# Reading a minibinder interface, substitution by substitution

The target is a zinc finger CGNR domain-containing protein from Pseudonocardiaceae.

Target sequence: MRDRIPPLPSRDPPAANAAIEQGAQYFLWIAGDPVVDFVNTVRLRHRGGVELLRVPADLDAWLATTFGTTSRRSTQGDLATARSLREAVDLCLLAAAGHATVVPNALAHLNQHMEQAPLVWNGECFTRAPAATAAQALSRLAADAATLLEHRAHHIRLCDGPDCSLRLVDASRARPRRWCSMAACGNRTKAHRRRGRATQPGTG

Starting binder sequence: DDEENRAMMQRMLNTVRNNAPVMRAEIAAGGEEAASAAVALELMQRIERILEDGFASGDTDNSEALQLLQSL

Predicted complex (target, then binder):
Amino acid sequence: MRDRIPPLPSRDPPAANAAIEQGAQYFLWIAGDPVVDFVNTVRLRHRGGVELLRVPADLDAWLATTFGTTSRRSTQGDLATARSLREAVDLCLLAAAGHATVVPNALAHLNQHMEQAPLVWNGECFTRAPAATAAQALSRLAADAATLLEHRAHHIRLCDGPDCSLRLVDASRARPRRWCSMAACGNRTKAHRRRGRATQPGTG
Amino acid sequence: DDEENRAMMQRMLNTVRNNAPVMRAEIAAGGEEAASAAVALELMQRIERILEDGFASGDTDNSEALQLLQSL
């Protein structure tokens, strides 16, 4: 059934749709921050989006990678909450990146998930209680999103490629002119320059 | 710059290493997605090799690995 629902782009020969489906099937953890990786669980947002969190098991798999094993399986309600939080976070990331104004409802939604896990002593150091449920993991993501927005807003970028919709955290200087798009590989001269005629750069 | 390129290479390496156990589990389960998971795993292993070779040689050209990764 799912393949029949997304054939909207496949009124023509299916080769382009197959390439889109092939290019959007798996999680990417390349954004530079787990919160932004969470937002990128919808891929190809500029083409209506490919949802990677399709069933609760997908959310479980993503959370297990990010926060370790949870003791409970996610419900359909947890999935709905995760998707809603993700979209609120994305609206805030778009505002931080200068692509939109702040949407008050998105900010309010993000703030509603800001419960702090209790502090625990593990015998050596203080830490936060591990996220045992999907709800606790989502609250941690919301808190981490607030920290990202508060301290690193100016590092948030949208990929500038014609076929790329990834959100990224760019650790480079404030005006990183050569990496506007990760999908547009026209700017590979940095690596070719290194191989072809490197001036001997100092270490470090 | 080279520091940014190396950081991206590491994130790509982490991505394939995070996905590979999921693919192995799908293959072991033998369901409808097992064949596509096997194809994806082979591609992830190829990406991993490219990135590891790049780290070993100091070559920070990540364009081939990134193109392959986006095909996943």

None of these binders has been made or tested, so every structure and binding effect here is a computed prediction.

## 1. Leucine 66 to phenylalanine

Q: What happens to affinity when the binder's leucine 66 becomes phenylalanine?

A: Predicted affinity rises sharply. In the binder's third helix, Leu66 rests against the target's Met182, whereas Phe66 lies against Ile30 and Cys180. The binder also shifts, and the backbone of its Gln70 gains a hydrogen bond to target Arg43, so the benefit may owe as much to the new seating as to the ring. This candidate becomes the current lead.

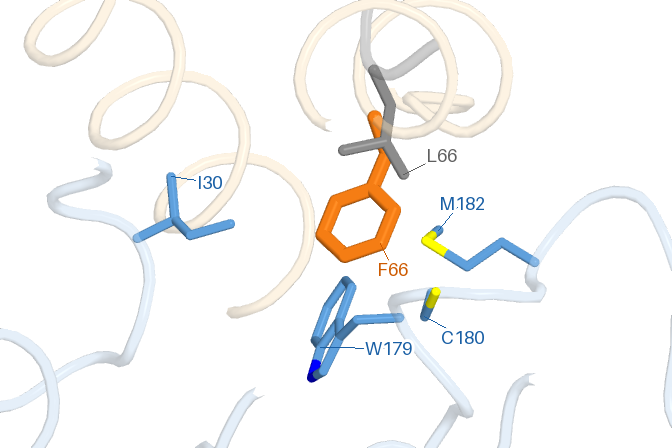
Leucine 66 to phenylalanine, with the old side chain in gray, the new one in orange, and target Ile30, Trp179, Cys180 and Met182 in blue. These views use one predicted model apiece and draw its polar contacts as dashes; the text counts only contacts that most of the models share.

## 2. Glutamine 70 to phenylalanine

Q: If the current lead's glutamine 70 becomes phenylalanine, which way does binding move?

A: Downward, the prediction says. Phe70, in the third helix, reaches the target's nonpolar Leu28, Ile30 and Leu166, but the binder moves and loses its backbone bond to target Arg43. Hydrogen bonds from binder Arg11 and Leu72 go too, as does binder Leu69's contact with Ile30. The ring seems to fit only at the expense of the wider interface, and it is dropped.

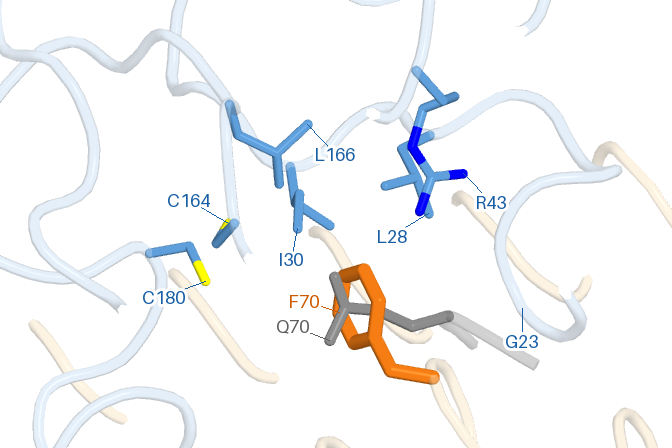
Glutamine 70 to phenylalanine, near target Leu28, Ile30, Arg43 and Leu166.

## 3. Glutamate 4 to tyrosine

Q: Is it true that changing glutamate 4 to tyrosine leaves binding unaffected?

A: No, predicted binding drops steeply. Glu4, early in the first helix, lies against target Ser172 and Trp179, close to the negative Asp170. Tyrosine removes that like-charge pairing but only grazes target Ala171, and the repositioned binder loses Phe66's contact with target Cys180. The lost packing probably outweighs any electrostatic relief. Glu4 stays.

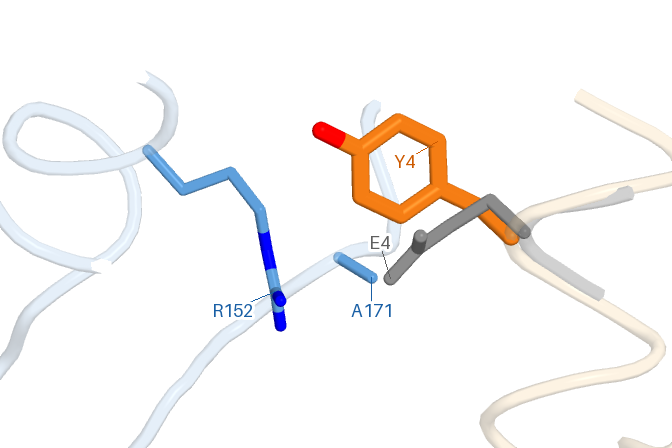
Glutamate 4 to tyrosine, with the old binder laid onto the new pose, near target Arg152 and Ala171.

## 4. Methionine 8 to phenylalanine, glutamine 70 to leucine

Q: Is changing methionine 8 to phenylalanine together with glutamine 70 to leucine an upgrade or a downgrade?

A: A predicted upgrade. In the first helix, Phe8 meets target Ile30 and Trp179 just as methionine does. Leu70 keeps the backbone bond to target Arg43, while binder Thr15 loses its packing against target Trp29. These contacts do not explain the gain, and this candidate alone cannot assign the credit. Both substitutions enter the current lead.

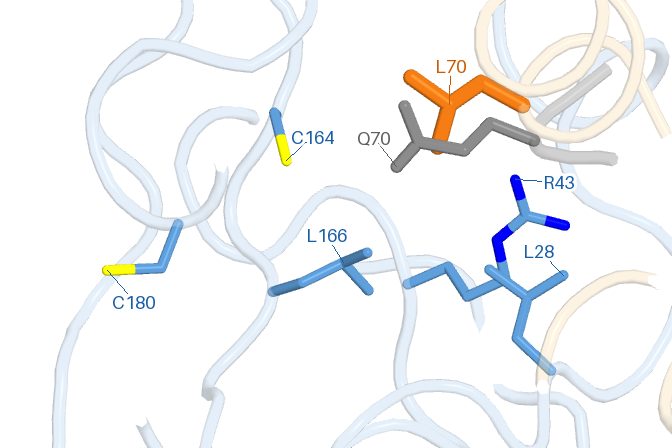
Glutamine 70 to leucine, near target Leu28, Arg43, Cys164, Leu166 and Cys180.

## 5. Glutamate 4 to tyrosine, asparagine 18 to leucine

Q: Would changing glutamate 4 to tyrosine and asparagine 18 to leucine hurt the binder's grip?

A: Yes, it is predicted to hurt badly. In the current lead, Glu4 forms a salt bridge with target Arg177 and a hydrogen bond to the backbone of Ser172. Tyr4 trades these for contact with target Trp179, and the binder shifts. Further along the first helix, Leu18 retains asparagine's target partners, Trp29 and Thr65. Tyrosine is the likelier culprit, given candidate 3, but neither substitution is kept.

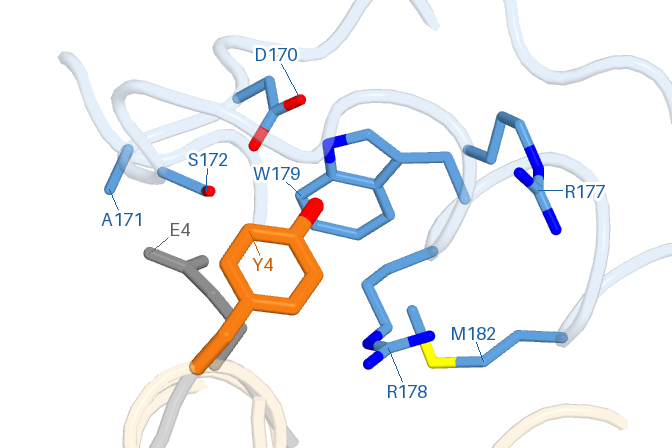
Glutamate 4 to tyrosine, near target Asp170, Ser172, Arg177 and Trp179.

## 6. Arginine 11 to phenylalanine, glutamine 67 to tryptophan

Q: Does changing arginine 11 to phenylalanine and glutamine 67 to tryptophan strengthen, weaken or preserve binding?

A: It weakens it greatly, by this prediction. Arg11, in the first helix, lies along target Ile30 and Gly32 and hydrogen-bonds to the Ile30 backbone, which a phenylalanine side chain cannot do. Gln67, in the third helix, merely brushes target Arg188. The candidate cannot be placed reliably on the target, so its contacts are unknown and either substitution could be responsible. Both are discarded.

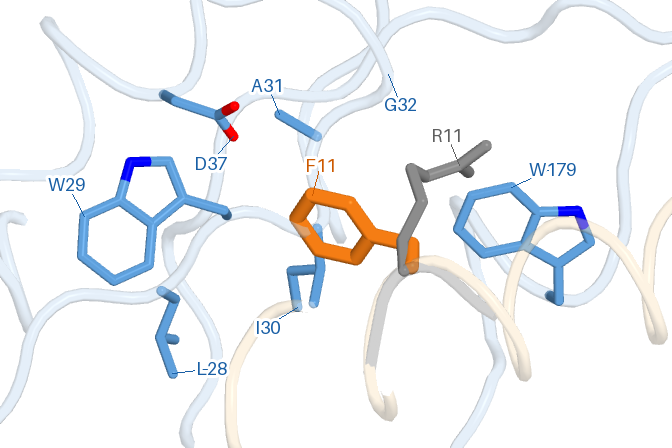
Arginine 11 to phenylalanine, with the variant laid onto the earlier design's pose, near target Trp29, Ile30, Ala31 and Gly32.

## 7. Leucine 69 to isoleucine

Q: What happens to affinity on changing leucine 69 to isoleucine?

A: Predicted affinity holds steady. Leu69, in the third helix, touches target Leu28 and Ile30, while Ile69 keeps only Ile30 as the binder resettles. A similarly sized nonpolar side chain apparently serves about as well. The current lead keeps leucine.

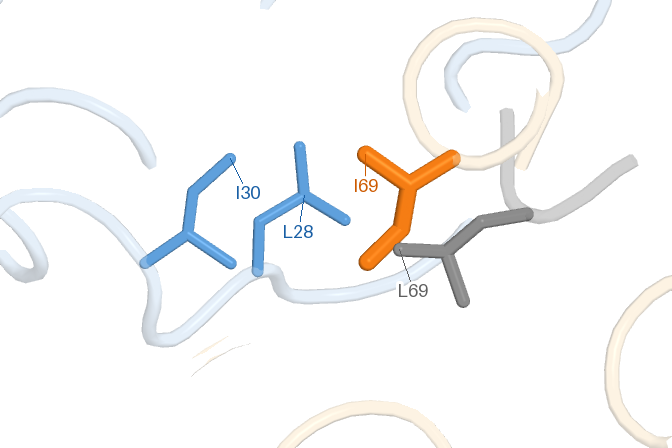
Leucine 69 to isoleucine, beside target Leu28 and Ile30.

## 8. Leucine 70 to glutamine

Q: If the current lead reverts leucine 70 to glutamine, where does binding go?

A: It is expected to go down. Both residues bond to target Arg43 through their backbone, so that contact cannot explain the difference. The reversal does isolate leucine as a contributor to candidate 4. Taken with candidate 2, it suggests a site suited to a nonpolar side chain smaller than phenylalanine. Leu70 stays.

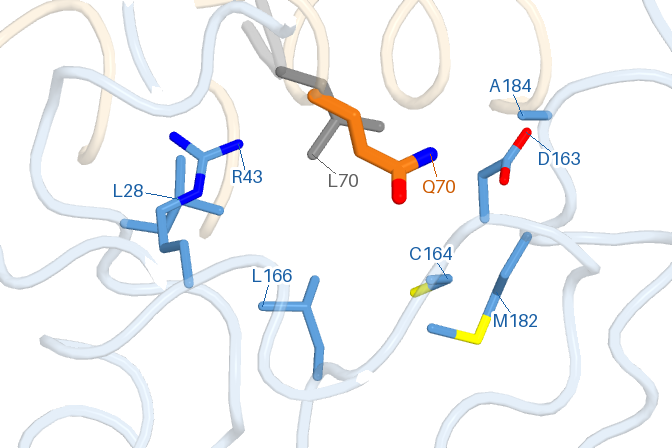
Leucine 70 to glutamine, near target Leu28, Arg43, Cys164 and Leu166.

## 9. Methionine 23 to alanine

Q: Is binding unaffected by changing methionine 23 to alanine?

A: No, predicted binding rises. Ala23, in the first helix, still touches target Tyr26, and the binder's own Glu26 gains a hydrogen bond to that tyrosine. Trimming the long methionine plausibly gives this polar pairing room to form. The current lead takes on Ala23.

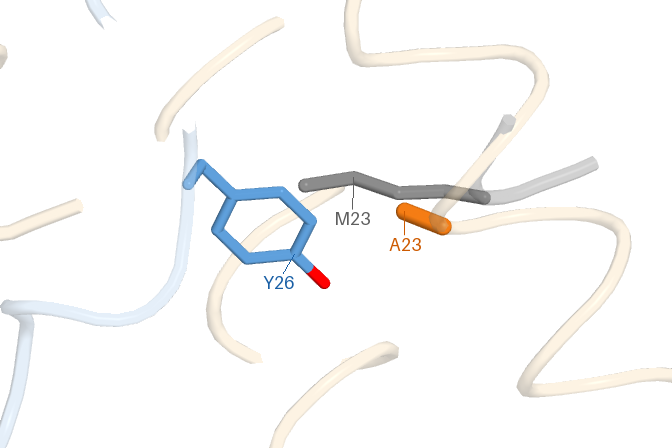
Methionine 23 to alanine, beside target Tyr26.

## 10. Leucine 72 to serine

Q: For binding, is leucine 72 to serine an upgrade or a downgrade?

A: Neither; it is a predicted sideways move. Leu72, the binder's last residue, makes backbone-to-backbone hydrogen bonds with target Gln25 and Tyr26 and leans on the tyrosine. Serine keeps only the Gln25 bond, and binder Gln67 slips off target Arg188. The terminal side chain seems to matter little, and the current lead is unchanged.

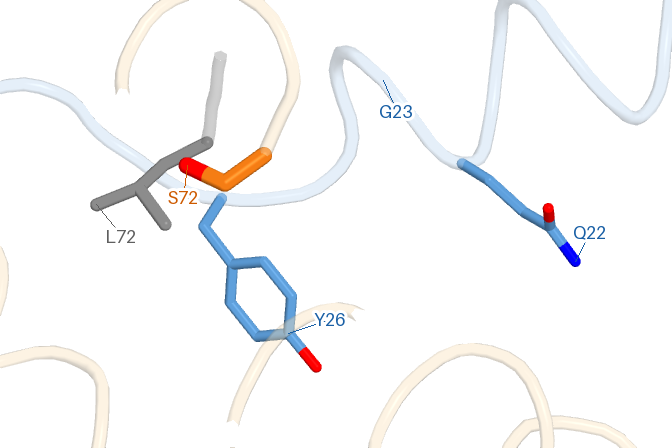
Leucine 72 to serine, near target Gln22, Gly23 and Tyr26.

## 11. Serine 63 to threonine

Q: Would serine 63 to threonine hurt how the binder sticks?

A: No, little effect is predicted. Ser63, in the third helix, skims target Asn187, and threonine finds no lasting partner. As the binder shifts, its Phe8 gains target Trp179, its Phe66 swaps Ala184 for Cys180, and its Gln67 leaves Arg188. These exchanges may roughly cancel. Ser63 is retained.

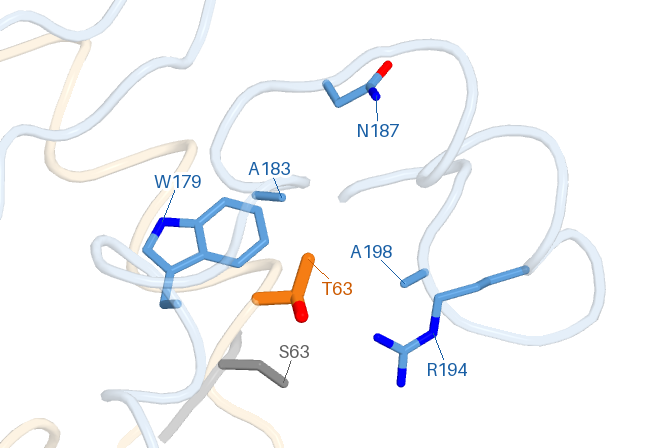
Serine 63 to threonine, with target Trp179, Ala183 and Asn187.

## 12. Phenylalanine 8 to methionine

Q: At a best estimate, does returning phenylalanine 8 to methionine strengthen, weaken or preserve binding?

A: It preserves it, as computed. Phe8 sits against target Ile30, while Met8 meets Trp179 in an altered pose. Binder Phe66 loses target Leu166 and Ala184, and binder Gln67 loses Arg188, at no clear cost. This points further toward Leu70 as the useful half of candidate 4, though Phe8 remains in the current lead.

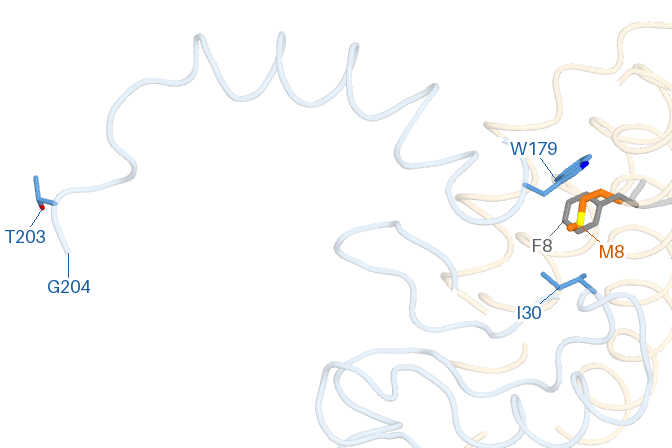
Phenylalanine 8 to methionine, near target Ile30 and Trp179.

## 13. Phenylalanine 8 to aspartate, serine 71 to glutamate

Q: What happens to affinity on changing phenylalanine 8 to aspartate and serine 71 to glutamate?

A: Modelled affinity holds about level. Asp8 leaves target Ile30 to touch and hydrogen-bond with Trp179. At the end of the third helix, Ser71 grazes target Gly23 and Ala24, and Glu71 only Gly23.

The binder moves, so that its Thr15 gains packing against target Trp29, its Phe66 trades Ala184 for Cys180, and its Arg11 loses the bond to Ile30. The new contacts may offset the losses. Neither substitution is adopted.

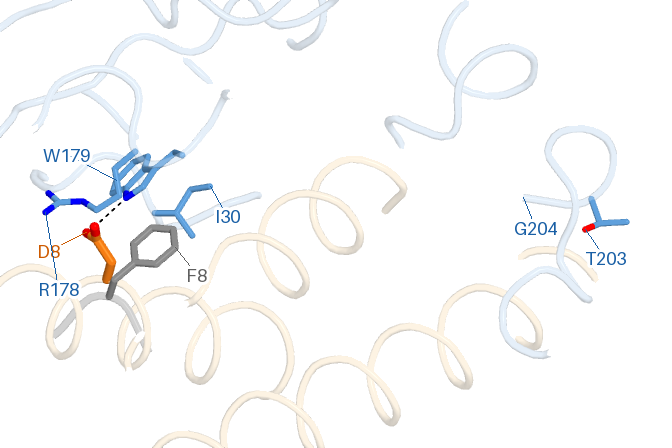
Phenylalanine 8 to aspartate, near target Ile30, Arg178 and Trp179.

## 14. Phenylalanine 66 to glutamate

Q: Suppose the current lead changes phenylalanine 66 to glutamate: which way does binding move?

A: Probably nowhere; the prediction stays flat. Phe66 nestles against target Ile30, Leu166 and Ala184. Glu66 instead forms a salt bridge with target Arg177, and the shifted binder brings its Phe8 against Trp179. Charge pairing may compensate for lost nonpolar contact, suggesting that a ring is only one way to use this position. Phe66 stays.

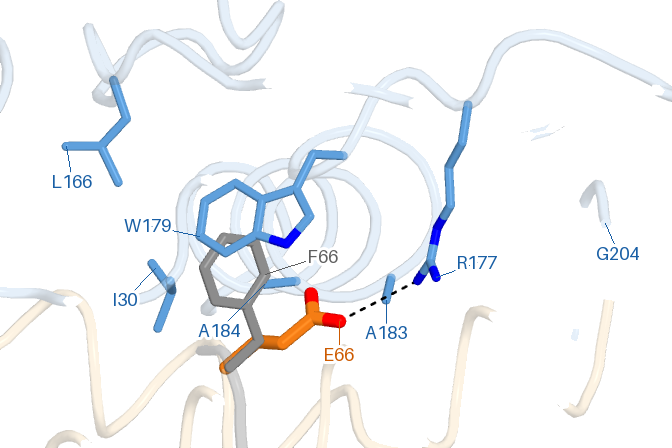
Phenylalanine 66 to glutamate, near target Ile30, Leu166, Arg177 and Ala184.

## 15. Glutamine 67 to serine

Q: Is it true that glutamine 67 to serine leaves binding unaffected?

A: Yes, predicted binding is essentially unchanged. Gln67 rests against target Arg188, whereas the shorter serine just reaches Ala184. The Arg188 contact therefore seems to contribute little. The current lead keeps glutamine.

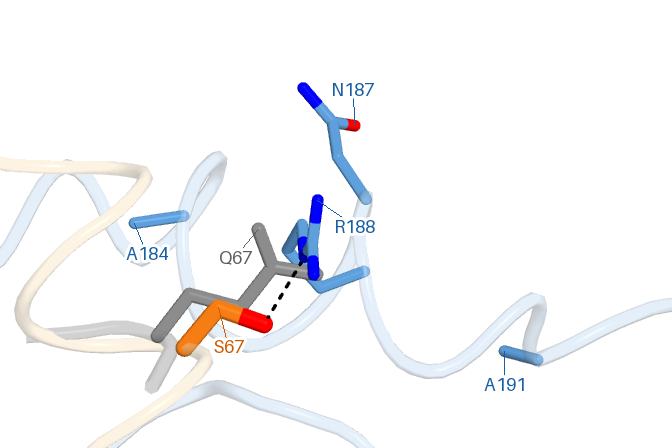
Glutamine 67 to serine, near target Ala184, Asn187 and Arg188.

## 16. Asparagine 18 to arginine, asparagine 62 to phenylalanine

Q: Is asparagine 18 to arginine, paired with asparagine 62 to phenylalanine, an upgrade or a downgrade?

A: Neither, according to the prediction. Arg18 touches target Trp29 and Thr65, as asparagine does. In the third helix, Asn62 has no stable target partner, but Phe62 reaches Trp179, as does binder Phe8. The contacts leave unexplained why this extra packing brings no gain. Neither substitution is carried forward.

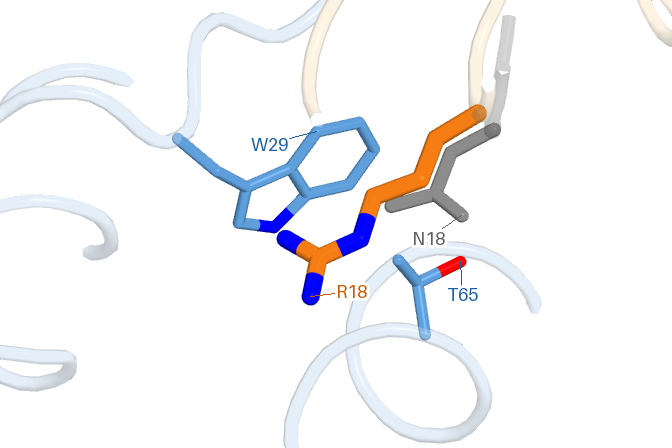
Asparagine 18 to arginine, beside target Trp29 and Thr65.

## What this target wants from a binder

The best design overall is candidate 9, which carries Phe8, Ala23, Phe66 and Leu70. It is predicted to bind far better than the start, with a confidently modelled interface.

Final sequence: DDEENRAFMQRMLNTVRNNAPVARAEIAAGGEEAASAAVALELMQRIERILEDGFASGDTDNSEAFQLLLSL

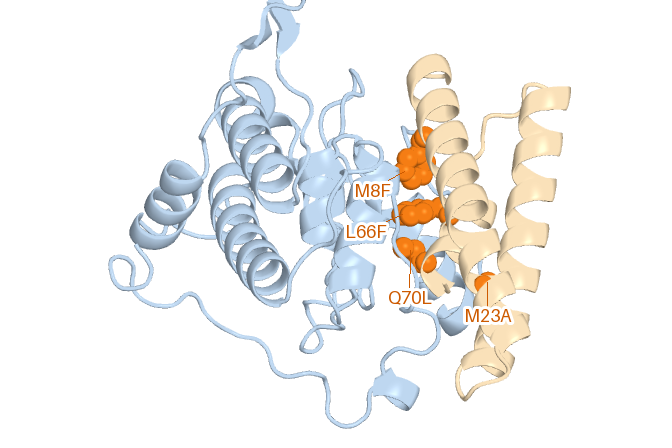
The final complex, with the target in pale blue, the binder in pale orange, and side chains that differ from the start as orange spheres.

The predictions favor a binder that grips the target loop from Gln25 to Gly32. Binder Arg11, Thr15, Asn19 and Leu72 hydrogen-bond to that loop's backbone, the last through its own main chain. Binder Ala23, Glu26, Ala40 and Met44 surround target Tyr26, with small alanine preferred to methionine at position 23.

On the binder's third helix, the predictions favor leucine at 70 and accept leucine or isoleucine at 69. At 66, phenylalanine far outperforms leucine, while glutamate paired with target Arg177 does about as well as the ring. Binder positions 8, 63, 67 and 72 tolerate the single substitutions tried there.

The predictions argue against tyrosine in place of Glu4, phenylalanine or glutamine at 70, and aromatic replacements for Arg11 and Gln67 together. Added bulk is no guarantee of better predicted binding, so weigh each new contact against those that the rest of the binder gives up.